# Design review: a nanobody against a Bacillus TRAG family protein

The starting design is a 120-residue nanobody, modelled against a Bacillus TRAG family protein, possibly just one domain of it.

Target: MESATNLLAGIILYLNQRHGNLYYLDLEKVREFVQQAKEKDPYLLELSELLKKDHPAYQMFSVLALSAKETRQGTISTLLRILDEQQEQYEKLEKQREYLGFQY

Starting nanobody: EVQLVESGGGLVQPGGSLRLSCTTSTSILSLLLTGWYRQAPGKQRELVASILNNGTKFYADSMKGRFTISRDNARNTVFLEMNNLTTEDTAVYYCNAIELLRGLRLRGYWGQGTQVTVSS

This is the structural model for those sequences.
């Protein structure tokens, strides 16, 4: 769980660094890419090569790319579950804001 | 729409310290990631530090030990404490927030930046 959380944050921080202002990050496309990396080993190594060594995600991707296949696939599956949970939490917060707005 | 307001930049001598602040217009706990990036003239924007809504902190390797990210959730403020500064730390520092939207989409917000200059 903790290594999958770190991987997610690393991907987001890297993409945010690359794309900056005015760019809309599409985590669903990241999710699809990560899903293919679970099924096809070379994709995760390709992700690690997009990163500067100074960036916290470089080591996370490199360690994961060199790990055993079962560990790699388990981490990716946990990441996909975390993405679903974050979406659900956000939707709850948005509904709470709408409810409070109606009360006033 | 989230607005970010930075403060705390300035001129400092090598070896000195600064504390940057960034106040968000919405609850900081509703933002997935908040943190700091920097850009020196002619260089690419680079991550300095960020904090996940659950409290987990991330730093660029070159910043570890010198920089500390923290937040005050009640005041919707994220801080960057910068110590033992060198001329290589001279840059515009940007507050950044990342919001997770429906459909696993992310939206980024940036402050206008605050200048940090390290010079004798």
């Amino acid at each position: 769980m903790e290594s999958a959380t770190n991987l997610l944050a690393g991907i987001i921080l890297y993409l945010n660094q690359r794309h900056g202002n005015l760019y809309y990050l599409d985590l669903e496309k990241v999710r699809e890419f990560v899903q293919q990396a679970k099924e096809k080993d070379p994709y995760l190594l390709e992700l690690s090569e997009l990163l500067k060594k100074d960036h916290p995600a470089y080591q996370m991707f490199s360690v994961l790319a060199l790990s055993a296949k079962e560990t790699r696939q388990g981490t990716i599956s946990t990441l996909l579950r975390i993405l679903d949970e974050q979406q659900e939490q956000y939707e709850k917060l948005e509904k709470q804001r709408e409810y409070l707005g109606f009360q006033y | 729409e989230v607005q970010l307001v930075e403060s705390g930049g300035g001129l400092v001598q090598p070896g000195g310290s600064l504390r940057l602040s960034c106040t968000t217009s919405t609850s900081i706990l509703s933002l997935l990631l908040t943190g700091w990036y920097r850009q020196a003239p002619g260089k690419q924007r680079e991550l300095v530090a960020s904090i996940l809504n659950n409290g987990t902190k991330f730093y660029a390797d070159s910043m570890k030990g010198r920089f500390t990210i923290s937040r005050d959730n009640a005041r919707n403020t994220v801080f960057l404490e910068m110590n033992n500064l060198t001329t290589e730390d001279t840059a515009v520092y940007y507050c950044n927030a990342i919001e997770l939207l429906r459909g696993l989409r992310l939206r980024g917000y940036w402050g206008q930046g605050t200048q940090v200059t390290v010079s004798s």

Numbering runs sequentially along each chain rather than following an antibody scheme. Structures and mutation effects all come from prediction, not measurement.

The nanobody's framework and CDR2 lie against the target helix bearing A9, L13 and N16. In CDR3, L104 and L106 pair backbones with target L27 and L25, along a short strand. This design is the first baseline, the best so far against which each mutant is compared.

## 1. Position 96

N to S at position 96 makes predicted affinity far lower. The CDR3 asparagine hydrogen-bonds to target N16, and the mutant has no reliable pose. Serine may be too short to keep that bond. The baseline stands.

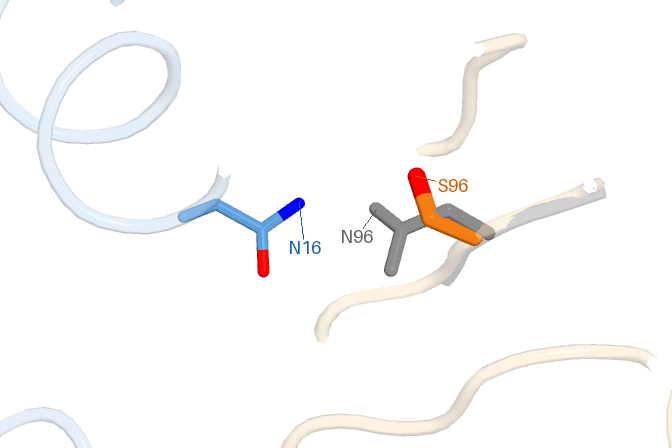
N to S at position 96 beside target N16, overlaid on the baseline pose, with the old side chain gray, the new one orange and target residues blue. These views use one predicted model apiece and draw its polar contacts as dashes; some don't hold up in repeat predictions, and the text doesn't count them.

## 2. Position 99

E to M at position 99 leaves the modelled interaction about the same. The CDR3 glutamate only grazes target Y90, and methionine finds no consistent partner, suggesting a peripheral position. The mutation is not kept.

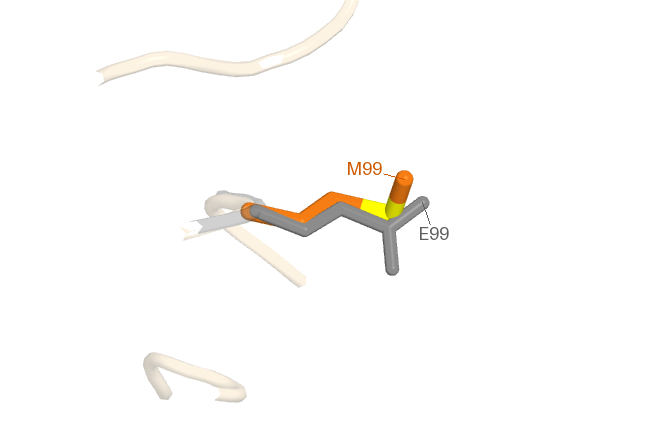
E to M at position 99, with the old binder overlaid on the new pose and no target residue near enough to draw.

## 3. Positions 30, 102 and 106

With S to R at position 30, R to P at 102 and L to I at 106, the modelled interaction gets weaker. No dependable pose emerges. In the baseline, which stays, S30 hardly reaches the target, R102 forms a salt bridge with target E91, and L106 rests on target I12, L25 and L27. Proline cannot make that bridge, but the three effects are inseparable.

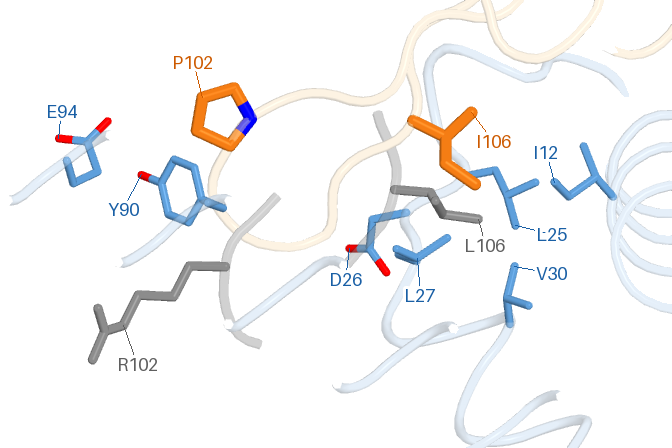
L to I at position 106 and R to P at 102, with target I12, L25, L27 and Y90.

## 4. Positions 59, 96 and 101

Predicted affinity is much lower for Y to V at position 59, N to S at 96 and L to Y at 101. The model cannot place this mutant confidently, and it is dropped. Binder Y59 and L101 make only marginal contacts, so the serine, already costly alone, could account for the loss.

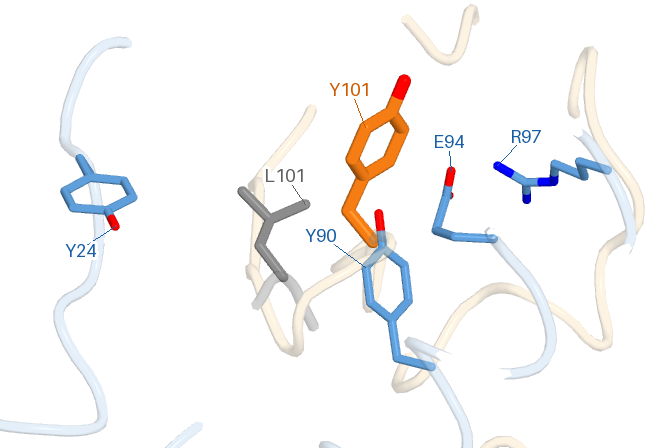
L to Y at position 101, overlaid on the baseline pose near target Y24, Y90, E94 and R97.

## 5. Positions 96, 103 and 106

Combining N to W at position 96, G to A at 103 and L to Y at 106 weakens the modelled interaction. Larger side chains replace the hydrogen-bond partner of target N16, a glycine skimming target E28 and Q87, and the leucine beside the strand. Crowding is plausible but, without a trustworthy pose, unconfirmed. The baseline is unchanged.

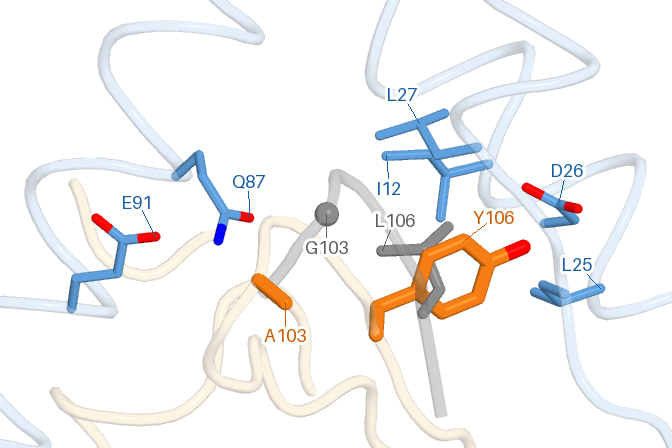
L to Y at position 106 and G to A at 103, with target I12, L25, L27 and Q87.

## 6. Position 100

L to W at position 100 makes predicted affinity far higher. The CDR3 leucine packs only against target Q86, while tryptophan also reaches target L8 and L27. Its broad ring probably covers hydrophobic surface that leucine leaves open. Binder R102 also settles against target Y90. This mutant becomes the baseline.

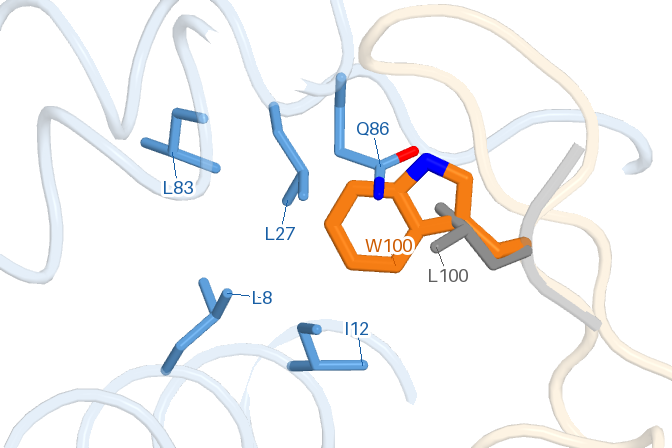
L to W at position 100 among target L8, L27, L83 and Q86, with the old binder overlaid on the new pose.

## 7. Position 106

The modelled interaction gets much weaker with L to W at position 106. Leucine sits against target I12, L25 and L27, whereas the mutant has no convincing pose. The ring may be hard to accommodate in these surroundings, and leucine stays.

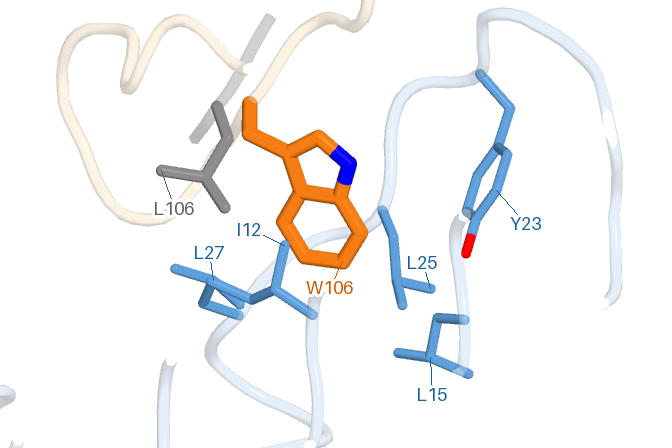
L to W at position 106, with target I12, L15, Y23, L25 and L27.

## 8. Positions 32, 52 and 108

L to F at position 32, L to M at 52 and G to S at 108 together give higher predicted affinity. In CDR1, F32 packs against target A9 and I12, where leucine only brushed I12. In CDR2, M52 keeps target A9 and adds T5. Replacing a barely engaged glycine, S108 hydrogen-bonds to target N16 and pairs backbones with target Y23. Better helix coverage and longer strand pairing could both contribute. All three enter the baseline.

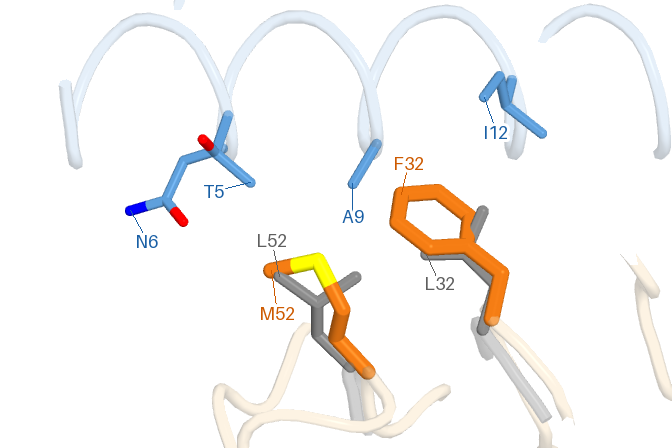
L to M at position 52 and L to F at 32, against target T5, N6, A9 and I12.

## 9. Positions 50, 104 and 108

For S to D at position 50, L to I at 104 and S to R at 108, predicted affinity is far lower. The pose becomes uncertain. Aspartate puts charge where serine meets hydrophobic target L13, isoleucine reshapes a residue lying on target L27, E28 and L83, and arginine adds bulk near target N16. Any could be responsible, and none is kept.

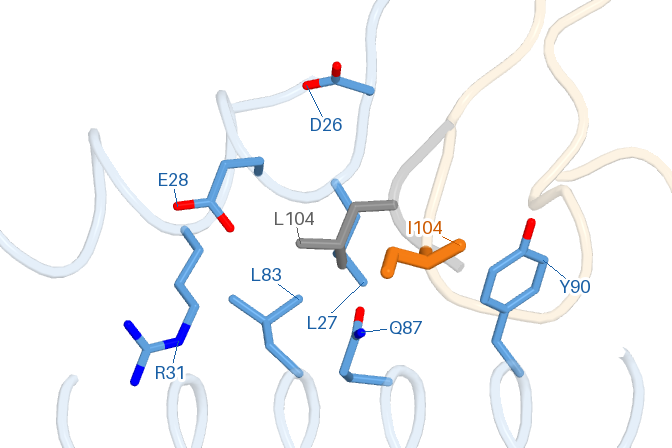
L to I at position 104, with target L27, E28, L83 and Q87.

## 10. Position 106

On the current baseline, L to W at position 106 makes the modelled interaction much weaker. Tryptophan keeps leucine's backbone bond to target L25 and its packing on target I12 and L27, and adds packing on L25. These contacts do not explain the loss. Leucine remains.

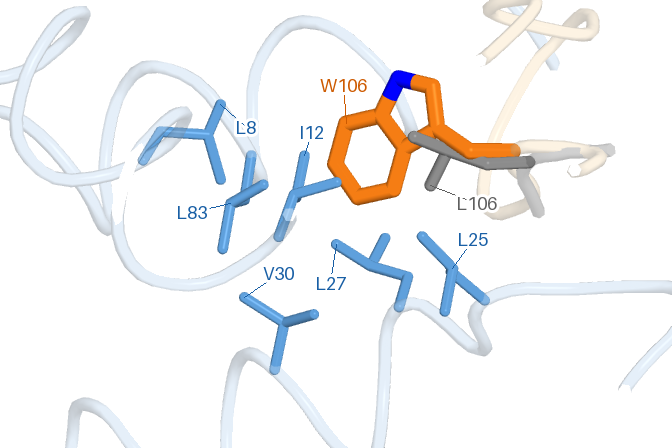
L to W at position 106, with target L8, I12, L25, L27, V30 and L83.

## 11. Positions 52, 106 and 108

M to I at position 52, L to W at 106 and S to F at 108 make the modelled interaction stronger. W106 now reaches target L8, V30 and L83 as well as I12, L25 and L27. F108 gives up serine's hydrogen bond to target N16 but keeps the backbone pairing, and spreads over target I12, N16 and L22 through L25. I52 trades target T5 for N6.

Since tryptophan alone lowers predicted affinity, its value appears to depend on one or both accompanying mutations. Neighboring F108 may help seat it. All three are carried forward.

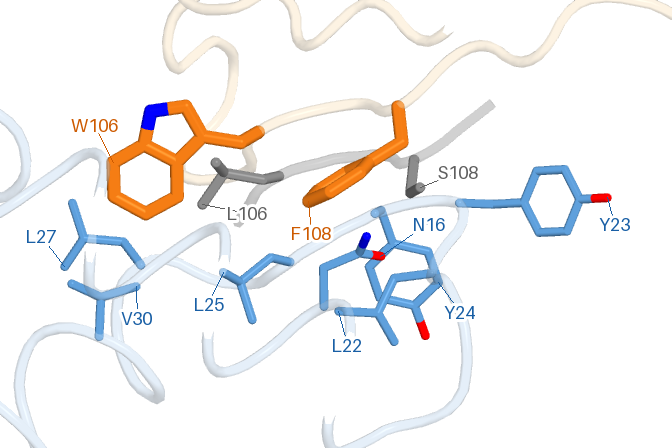
L to W at position 106 and S to F at 108, with target N16, L22 through L25, L27 and V30.

## 12. Position 106

Predicted affinity is far lower after W to A at position 106. Alanine keeps the backbone bond to target L25 and still touches L27, but loses the rest of tryptophan's packing. In this setting, backbone pairing seems insufficient without a side chain filling the hydrophobic pocket. Tryptophan stays.

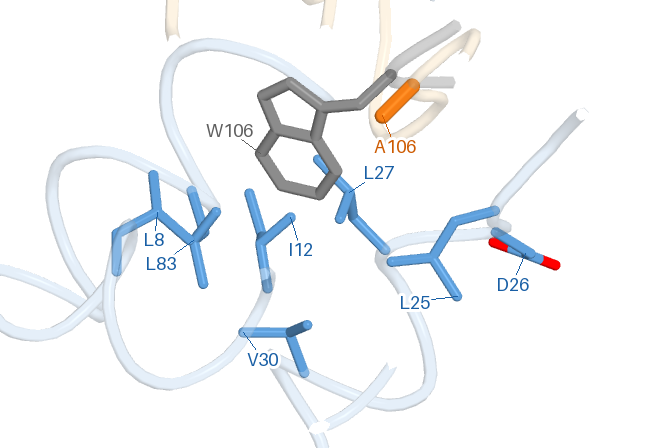
W to A at position 106, with target L8, I12, L25, L27, V30 and L83.

## 13. Position 32

F to R at position 32 leaves the modelled interaction far weaker. Phenylalanine covers target T5, L8, A9 and I12, and the mutant cannot be placed reliably. This mostly nonpolar helix face likely offers little to offset burying a charge. The baseline holds.

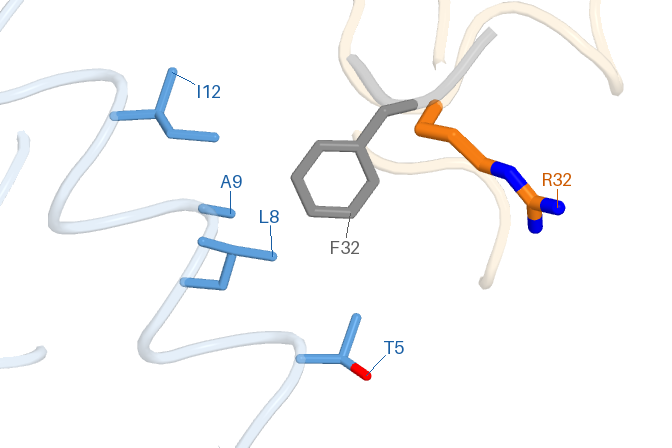
F to R at position 32, overlaid on the baseline pose beside target T5, L8, A9 and I12.

## 14. Positions 58, 101 and 108

F to T at position 58, L to D at 101 and F to E at 108 bring much lower predicted affinity. No credible pose remains. Binder F58 covers target A9, L13 and M60, L101 meets target L27 and Q86, and F108 lies along the strand. Making all three polar probably sacrifices hydrophobic packing, though their shares are unknown. The mutant is discarded.

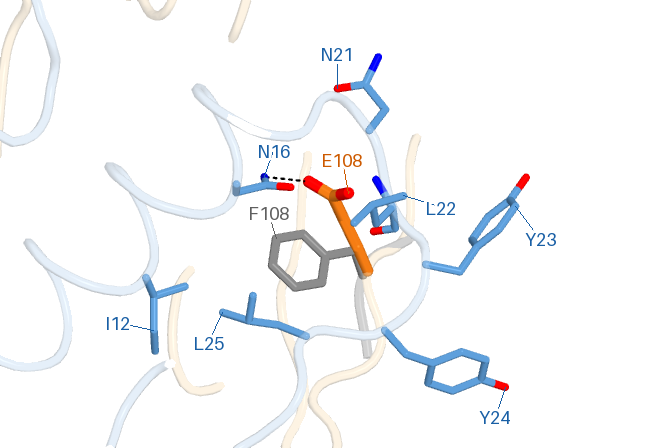
F to E at position 108, with target I12, N16 and N21 through L25.

## 15. Positions 33, 104 and 105

The modelled interaction gets far weaker with L to N at position 33, L to M at 104 and R to K at 105. Leucine 33 packs on target A9 and L13, while asparagine scarcely reaches L13. M104 keeps target L27 but exchanges Q87 and Y90 for L83 and Q86. K105 loses arginine's salt bridge to target D26 and hydrogen-bonds to target Y90. The pose shifts, and binder F32 leaves target T5 and L8. No single cause is isolated, and the baseline stays.

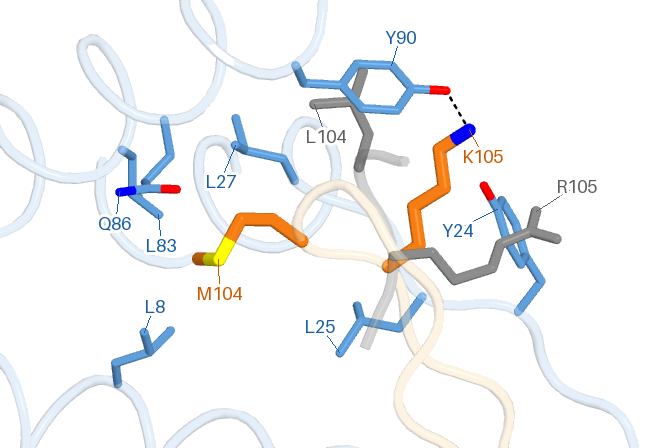
L to M at position 104 and R to K at 105, with target Y24, L27, L83, Q86 and Y90.

## 16. Position 108

With F to M at position 108, predicted affinity is much lower. Methionine touches only target N16, losing both phenylalanine's wider packing and the backbone bond to target Y23. Beside binder W106, a flat ring seems to hold this stretch better than a flexible chain. Phenylalanine is retained.

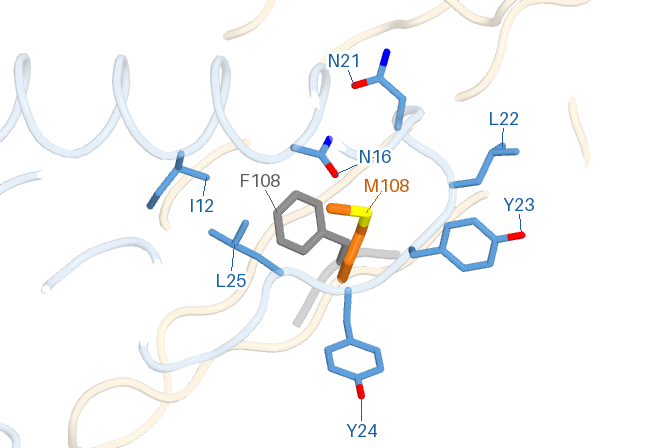
F to M at position 108, with target I12, N16 and N21 through L25.

## What the predictions favor

The best design is mutant 11, with a confidently modelled interface and far higher predicted affinity than the start. It differs by F32, I52, W100, W106 and F108.

Final nanobody: EVQLVESGGGLVQPGGSLRLSCTTSTSILSLFLTGWYRQAPGKQRELVASIINNGTKFYADSMKGRFTISRDNARNTVFLEMNNLTTEDTAVYYCNAIEWLRGLRWRFYWGQGTQVTVSS

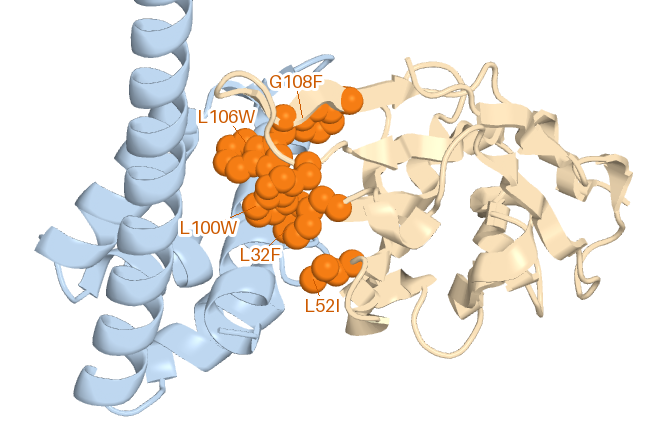
The final complex, with the target pale blue, the binder pale orange and side chains that differ from the start as orange spheres.

The predictions favor aromatic side chains on the target's hydrophobic helix and strand surfaces: binder F32 across target T5, L8, A9 and I12, W100 near target L8, W106 in the pocket reaching target V30 and L83, and F108 along target L22 through L25. W106 and F108 are best kept together, since the tryptophan is favorable only in the background containing F108 and I52.

The final model also pairs the backbones of binder 104, 106 and 108 with target L27, L25 and Y23. Hydrophobic L33, I52 and F58 cover the helix, and binder R105 forms a salt bridge with target D26, though none of these is tested alone.

The predictions argue against arginine at binder position 32, alanine at 106 and methionine at 108. Serine at 96 is also unfavorable in the starting design, so asparagine is the safer choice there.